# Side-chain replacements in a minibinder against peptidase M15

The surface that the binder covers on peptidase M15 from Aquabacterium is made largely of loops, with short stretches of helix and strand among them. It offers exposed backbone, several arginines and a patch of aromatic and aliphatic side chains. A 63-residue minibinder meets it mainly through two helices and the loop that joins them.

Target sequence: MNRLFLFLLLILPCHWAWAHEARTDALFEQWRTGREAQVQAFEAFLRGEQLSDVIPLAHLLRTASDWQRCRADPFEVPPPSNWPDVASTLRLVAELKRRQLLPPFEVHSAYRNPALNECAHGAEQSAHKTHFALDIVTAGDQSAWLASLCQFWRNEGQRWHMGLSRYSSGRIHIDTKRYRTWGNIGKAPLCAQ

Starting binder sequence: MLNVSNEYIISAYEIYKEAGLTKDELYDVLKEDIGSEQGRQVLKIIMKYRNMTIEEFRKKILQ

The predicted pose of the binder on its target:
Amino acid sequence: MNRLFLFLLLILPCHWAWAHEARTDALFEQWRTGREAQVQAFEAFLRGEQLSDVIPLAHLLRTASDWQRCRADPFEVPPPSNWPDVASTLRLVAELKRRQLLPPFEVHSAYRNPALNECAHGAEQSAHKTHFALDIVTAGDQSAWLASLCQFWRNEGQRWHMGLSRYSSGRIHIDTKRYRTWGNIGKAPLCAQ
Amino acid sequence: MLNVSNEYIISAYEIYKEAGLTKDELYDVLKEDIGSEQGRQVLKIIMKYRNMTIEEFRKKILQ
């Protein structure tokens, strides 16, 4: 057995994570060049709402994984008409973080403009388009904290208009469009007893 | 030949609409649940009718 390949396999995930994050930051800074006025307006909005520290801006402004294929931008400031829903969703995320109901996570998708949503064949009334939604991935075993997240959804989720689901891939969807959960296909909704 | 029930297909449609999934995201869910071949068949059905309401789709599938 070749021990060099084992070493490369153990090192490779950490290297890809650092390279992925560095590439995201570089791409974001390149994208915001020439867009400073709209980015600064959005940052000022978040600061006025005391939501500047909930999610790093480069993650919050991600569009969708399909952006390159769809010839869209990798980031986008949502229209101001969506900003109340951005704030609503970020207030929920901030509370979940404060209660330790969300371990460290990466945002995979957030706002999708109408053209990008259509190219990606997203649902017409997707919260990613019409409101605001976050698709996130967390590391590690989700089973214990997911039970606690479901308890939060049952006890307080209606107040937050909390939409919540987890898919078999481990992806978690969070929005504040409407109080609801949904689960795996053909199974009980997420957070059912 | 498709091995899943109509209720499974309707449930997948509900997830597509409720989560606002892209086509590729829905396929990832279907593939994990029922495998690539069955997943592609269900995906094709859902994409054909993706602009319906959930109620319209249910009626279409159960007719």
């Amino acid at each position: 057995m070749n021990r060099l390949f084992l070493f490369l396999l153990l090192i490779l995930p950490c290297h890809w994570a650092w390279a992925h994050e560095a590439r995201t930051d570089a791409l974001f800074e390149q994208w915001r060049t020439g867009r400073e006025a709209q980015v600064q307006a959005f940052e000022a909005f978040l600061r006025g709402e005391q939501l500047s520290d909930v999610i790093p801006l480069a993650h919050l402004l991600r569009t969708a994984s399909d952006w390159q294929r769809c010839r869209a931008d990798p980031f986008e400031v949502p229209p101001p008409s969506n900003w109340p829903d951005v704030a609503s969703t970020l207030r929920l995320v901030a509370e979940l973080k404060r209660r330790q109901l969300l371990p460290p996570f990466e945002v995979h998708s957030a706002y999708r403009n109408p053209a990008l949503n259509e190219c990606a064949h997203g649902a017409e009334q997707s919260a990613h388009k019409t409101h605001f939604a976050l698709d996130i991935v967390t590391a590690g075993d989700q089973s214990a904290w997911l039970a606690s997240l479901c308890q939060f959804w049952r006890n307080e989720g209606q107040r937050w208009h909390m939409g919540l689901s987890r898919y078999s891939s481990g992806r978690i969807h969070i929005d504040t469009k409407r109080y609801r959960t949904w689960g795996n296909i053909g199974k009980a909704p997420l957070c059912a007893q | 030949m498709l091995n899943v029930s109509n209720e499974y297909i309707i449930s997948a449609y509900e997830i597509y609409k409720e989560a606002g999934l892209t086509k590729d995201e829905l396929y990832d869910v279907l593939k994990e649940d029922i495998g690539s071949e069955q997943g592609r068949q269900v995906l094709k059905i859902i994409m054909k009718y993706r602009n319906m309401t959930i109620e319209e789709f249910r009626k279409k599938i159960l007719q």

All structures and outcomes here come from a structural model, so they are plausible predictions that no measurement has confirmed. Each mutant is made from, and compared with, the current lead, which is initially the starting binder. Replacements are always in the binder.

## The helices facing target Ser168, Trp182 and Ile185

Asp33→Asn, in the second helix, is predicted to be helpful. The aspartate only grazes target Ser168 and Ile185, and the asparagine grazes Ile185 alone. These faint contacts explain little, although a neutral amide may be easier than a carboxylate to place beside a hydrophobic residue. This mutant becomes the current lead.

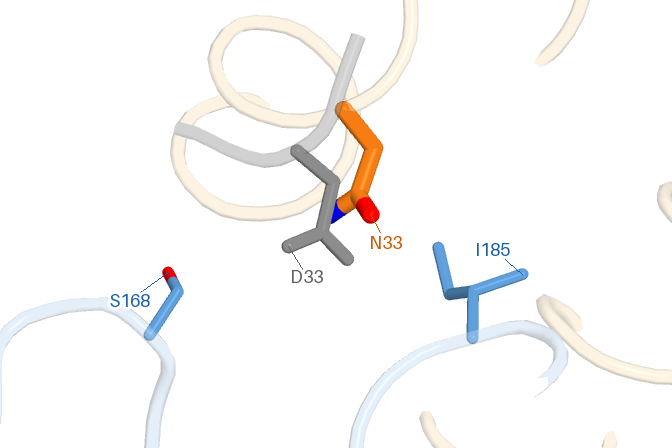
Asp33→Asn near target Ser168 and Ile185, with the old side chain gray, the new one orange and target residues blue. Here and below, any dashes link polar atoms that lie close in one sampled model; only those that persist from model to model count as bonds in the text.

Ser11→Tyr, in the first helix, ranks worse. The serine donates or accepts a hydrogen bond at the backbone of target Gly186, whereas the tyrosine lies against target Ile185. Binder Ile15 also loses contact with target Asn184, and binder Glu18 with target Trp182. The ring may be too bulky for a place that suits a small polar group, and Ser11 stays.

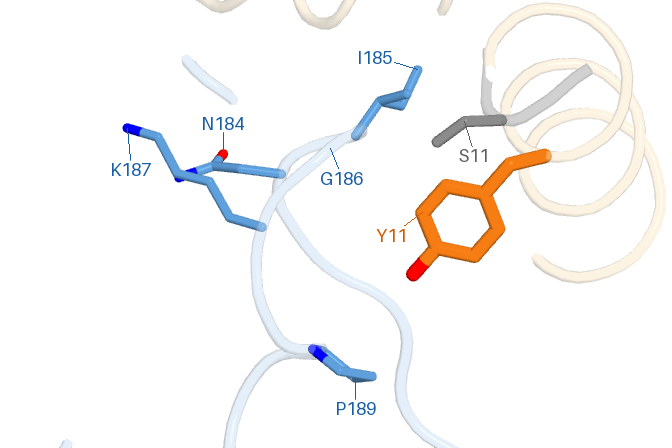
Ser11→Tyr beside target Asn184, Ile185, Gly186, Lys187 and Pro189.

Further along that helix, Glu18→Phe is expected to hurt. The glutamate forms salt bridges with target Arg178 and Arg180. Phenylalanine preserves the backbone hydrogen bond to Arg180 and the contact with target Trp182, but cannot supply the salt bridges, and binder Lys23 loses a backbone hydrogen bond to target His121. The missing charge is the likely cost, and the glutamate is retained.

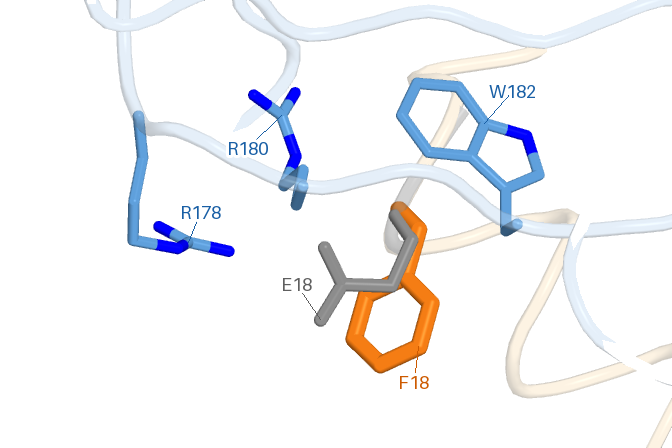
Glu18→Phe with target Arg178, Arg180 and Trp182.

Glu32→Asp, in the second helix, ranks about level with the current lead and is not adopted. The glutamate rests against target Ser168 and hydrogen-bonds to it, while the shorter aspartate only brushes Ser168 and Ser169. That hydrogen bond therefore appears dispensable.

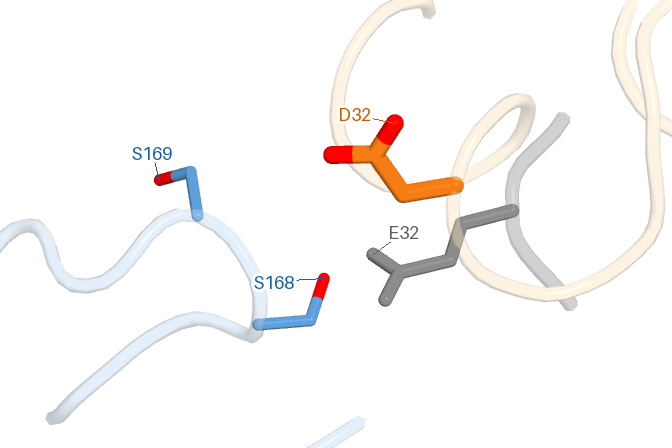
Glu32→Asp next to target Ser168 and Ser169.

## The start of the second helix and the target loop around His121

The mutant combining Glu14→Asn and Asp24→Gly scores above the current lead. Position 14, in the first helix, has no consistent contact with the target in either form. Asp24 makes a salt bridge with target Arg69 but also lies close to the like-charged target Asp66, and glycine gives up both interactions. Relief of that repulsion may outweigh the lost bridge, though neither replacement is tested alone. Both are carried forward in the new current lead.

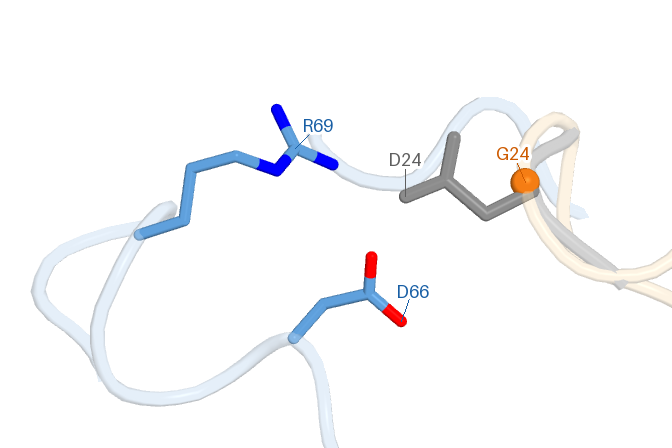
Asp24→Gly near target Asp66 and Arg69.

Lys23→Phe, early in the second helix, is predicted to be harmful. Both residues lie against target His121 and form backbone hydrogen bonds to the main chain of target Ala120 and His121. Binder Tyr8 even gains contact with target Gly186, and binder Glu25 with target Arg171, so the contacts do not account for the result. Lys23 remains.

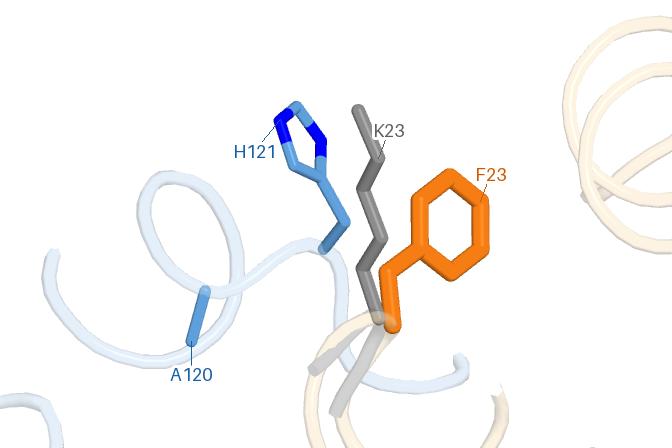
Lys23→Phe alongside target Ala120 and His121.

Two residues on, Glu25→Ala scores far below the current lead. The glutamate forms a salt bridge with target Arg171, despite sitting near the acidic target Asp135, while alanine makes no lasting contact. Binder Arg50 also loses its contacts with target His121 and Gly122, although binder Ala19 gains a backbone hydrogen bond to target His173. The salt bridge seems to be worth much more than the nearby repulsion costs, and Glu25 is kept.

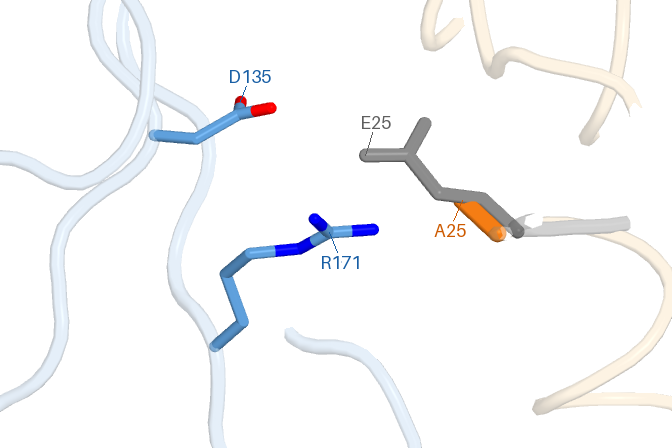
Glu25→Ala with target Asp135 and Arg171.

Together, Tyr16→Ile and Lys23→Arg rank far worse. In the current lead, Tyr16 of the first helix lies over target Gly122 and Ala123 and hydrogen-bonds to the backbone from His121 to Ala123, beside the stretch held by binder Lys23. The model cannot place the mutant reliably, so its contacts are unknown. Isoleucine lacks both the ring and the hydroxyl, which is a plausible cause, but the arginine may share the responsibility. Neither is adopted.

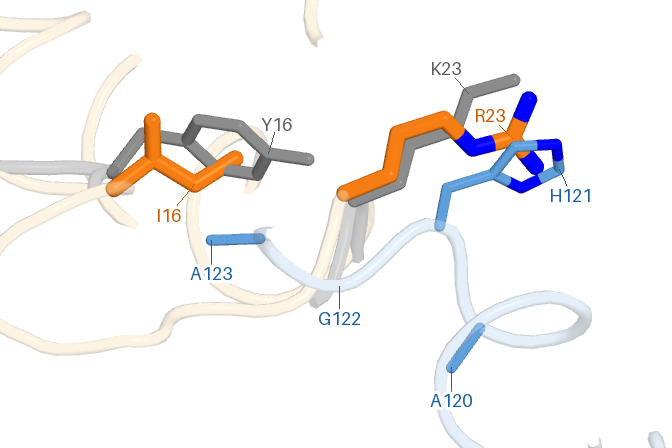
Tyr16→Ile and Lys23→Arg, overlaid on the earlier design's pose, with target Ala120, His121, Gly122 and Ala123.

## The binder's glutamates and the target's arginines

Glu18→Gln is expected to hurt, and the glutamate stays. Glutamine has nearly the same shape, remains against target Trp182 and hydrogen-bonds to target Arg178 and Arg180 in place of the salt bridges. This comparison suggests that the arginines favor the negative charge itself over a neutral hydrogen-bonding partner.

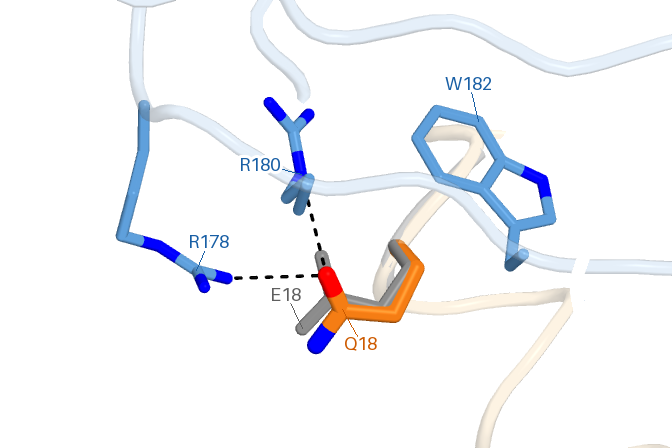
Glu18→Gln facing target Arg178, Arg180 and Trp182.

A mutant carrying Glu25→Arg and Glu32→Arg ranks far worse and is set aside. The original residues pair with target Arg171 and Ser168 respectively, and after the double charge reversal no trustworthy binding geometry emerges. An arginine at position 25 would presumably repel Arg171. That fits the alanine result, but the contribution of position 32 cannot be separated.

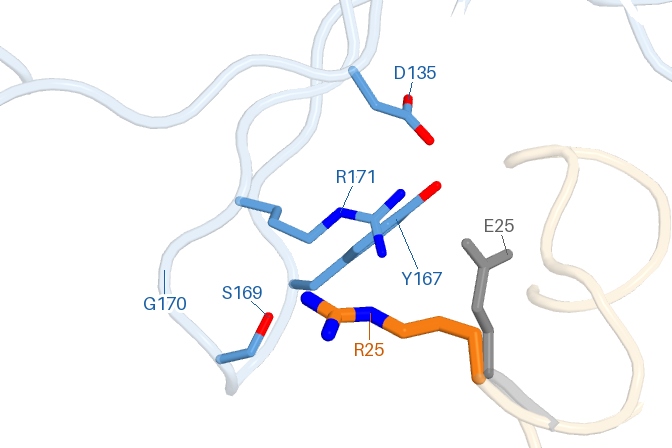
Glu25→Arg, overlaid on the earlier design's pose, among target Asp135, Tyr167, Ser169, Gly170 and Arg171.

Glu18→Met scores below the current lead and is also discarded. Methionine makes only glancing contact with target Arg178 and Arg180, without the glutamate's salt bridges, backbone hydrogen bond or contact with target Trp182. Aromatic, amide and flexible nonpolar side chains all fall short here, and the lack of charge is what they have in common.

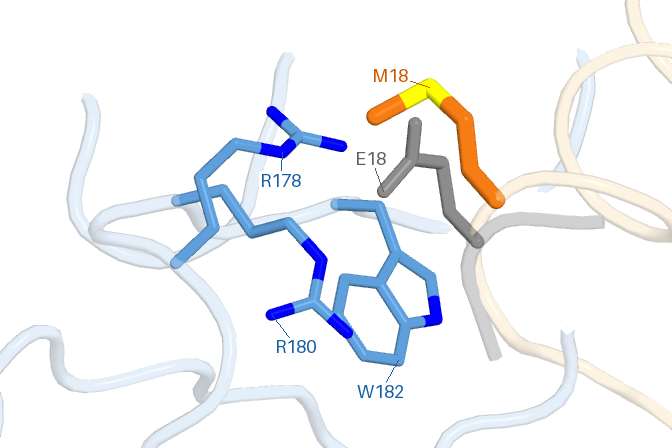
Glu18→Met near target Arg178, Arg180 and Trp182.

## The first helix and the connecting loop

Lys17→Glu is predicted to be harmless but brings no gain, so the lysine stays. Either residue only skims target Ala123. Tolerance of a full charge reversal suggests that this first-helix position lies at the margin of the interface.

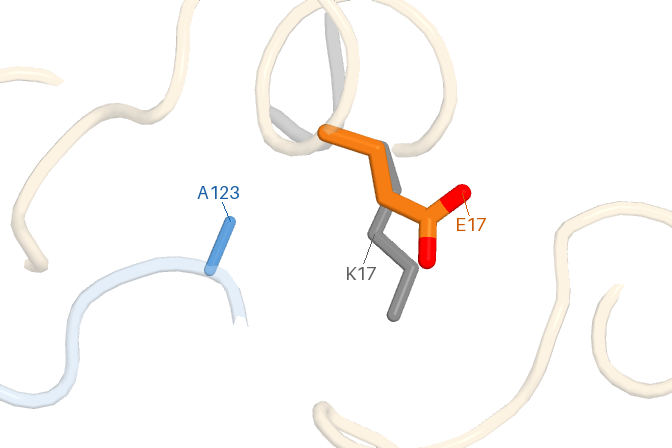
Lys17→Glu beside target Ala123.

With Ala12→Val, the design ranks worse, and alanine is retained. Both side chains sit against target Ile185. Binder Glu32 loses its hydrogen bond to target Ser168, but the same loss is tolerated in Glu32→Asp. The branched valine may instead crowd a close fit, though the contacts do not show this directly.

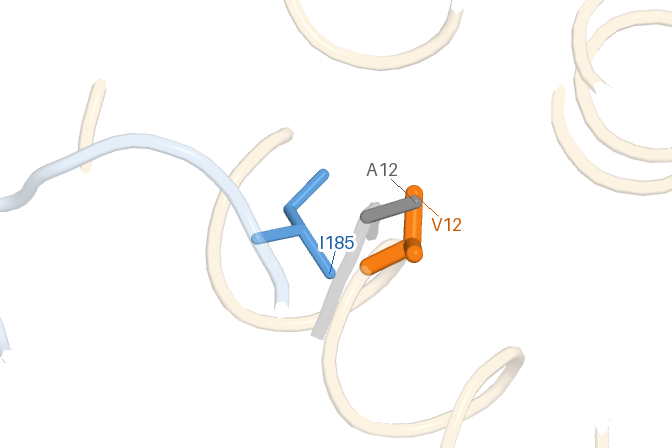
Ala12→Val against target Ile185.

In the connecting loop, Gly20→Asn leaves the ranking essentially unchanged. Asparagine keeps the backbone hydrogen bond to target Arg112 and adds one from its side chain. Binder Ile15 and Val29 gain contact with target Tyr167, while binder Ala19 loses contact with target Trp182. The gains and losses may cancel, and the current lead keeps its glycine.

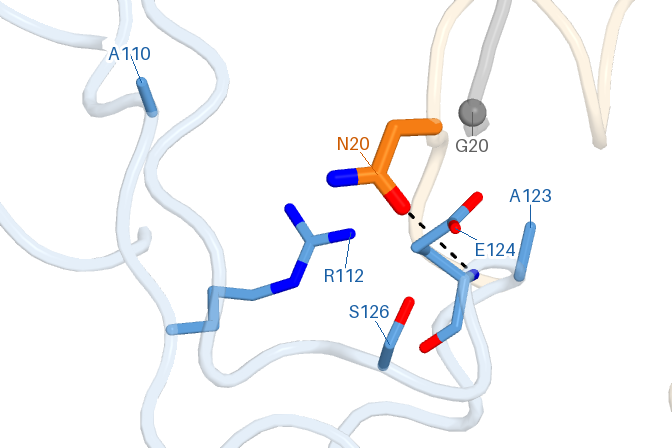
Gly20→Asn among target Ala110, Arg112, Ala123, Glu124 and Ser126.

Ile15→Val, in the first helix, scores far above the current lead and is carried forward. Isoleucine touches target Trp182, Asn184 and Ile185, and valine keeps the two hydrophobic partners while releasing Asn184. Binder Tyr8 now reaches target Gly186, and binder Val29 reaches target Tyr167. At the same time, binder Glu25 comes near the like-charged target Asp66, and binder Glu32 loses its hydrogen bond to target Ser168. Removing one carbon may let both helices settle more closely on the hydrophobic patch.

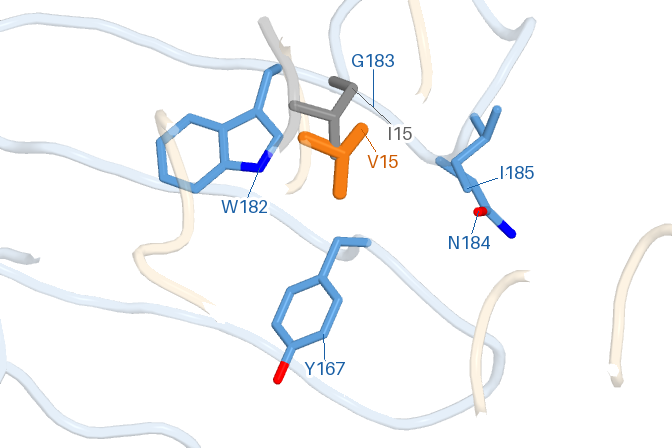
Ile15→Val with target Tyr167, Trp182, Gly183, Asn184 and Ile185.

## The complete interface

The best design overall combines Glu14→Asn, Ile15→Val, Asp24→Gly and Asp33→Asn. It ranks far better than the starting binder, and its interface is predicted with confidence.

Final binder sequence: MLNVSNEYIISAYNVYKEAGLTKGELYDVLKENIGSEQGRQVLKIIMKYRNMTIEEFRKKILQ

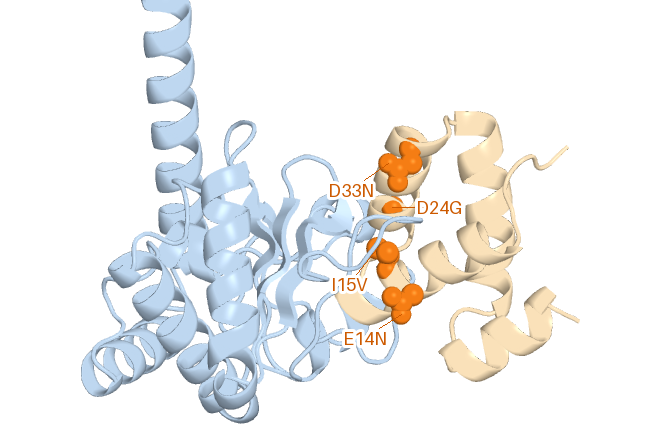
The final complex, with the target pale blue, the binder pale orange and side chains that differ from the start shown as orange spheres.

The predictions favor compact nonpolar side chains against the target's hydrophobic patch of Tyr167, Trp182 and Ile185. Binder Ala12 and Val15 are preferred to their larger alternatives, with Tyr8, Ala19, Leu21, Val29 and Leu30 completing the cover. At the edge, the model favors a small hydroxyl at binder position 11 and a neutral amide at 33, which in the final design hydrogen-bonds to target Asn184.

The favored polar anchors are binder Glu18, paired with target Arg178 and Arg180, and binder Glu25, whose partner shifts from target Arg171 to Arg112 in the final design. The target loop from Ala120 to Ala123 is held through its backbone by binder Tyr16, Leu21, Lys23 and Arg50. Binder positions 17, 20 and 32 tolerate the single replacements tried.

The predictions argue against removing the negative charge at binder position 18 or 25, adding bulk at 11, 12 or 15, and placing phenylalanine at 23. More tentatively, because the evidence comes from double mutants, they favor keeping the tyrosine at 16 and avoiding an acid at 24, next to target Asp66.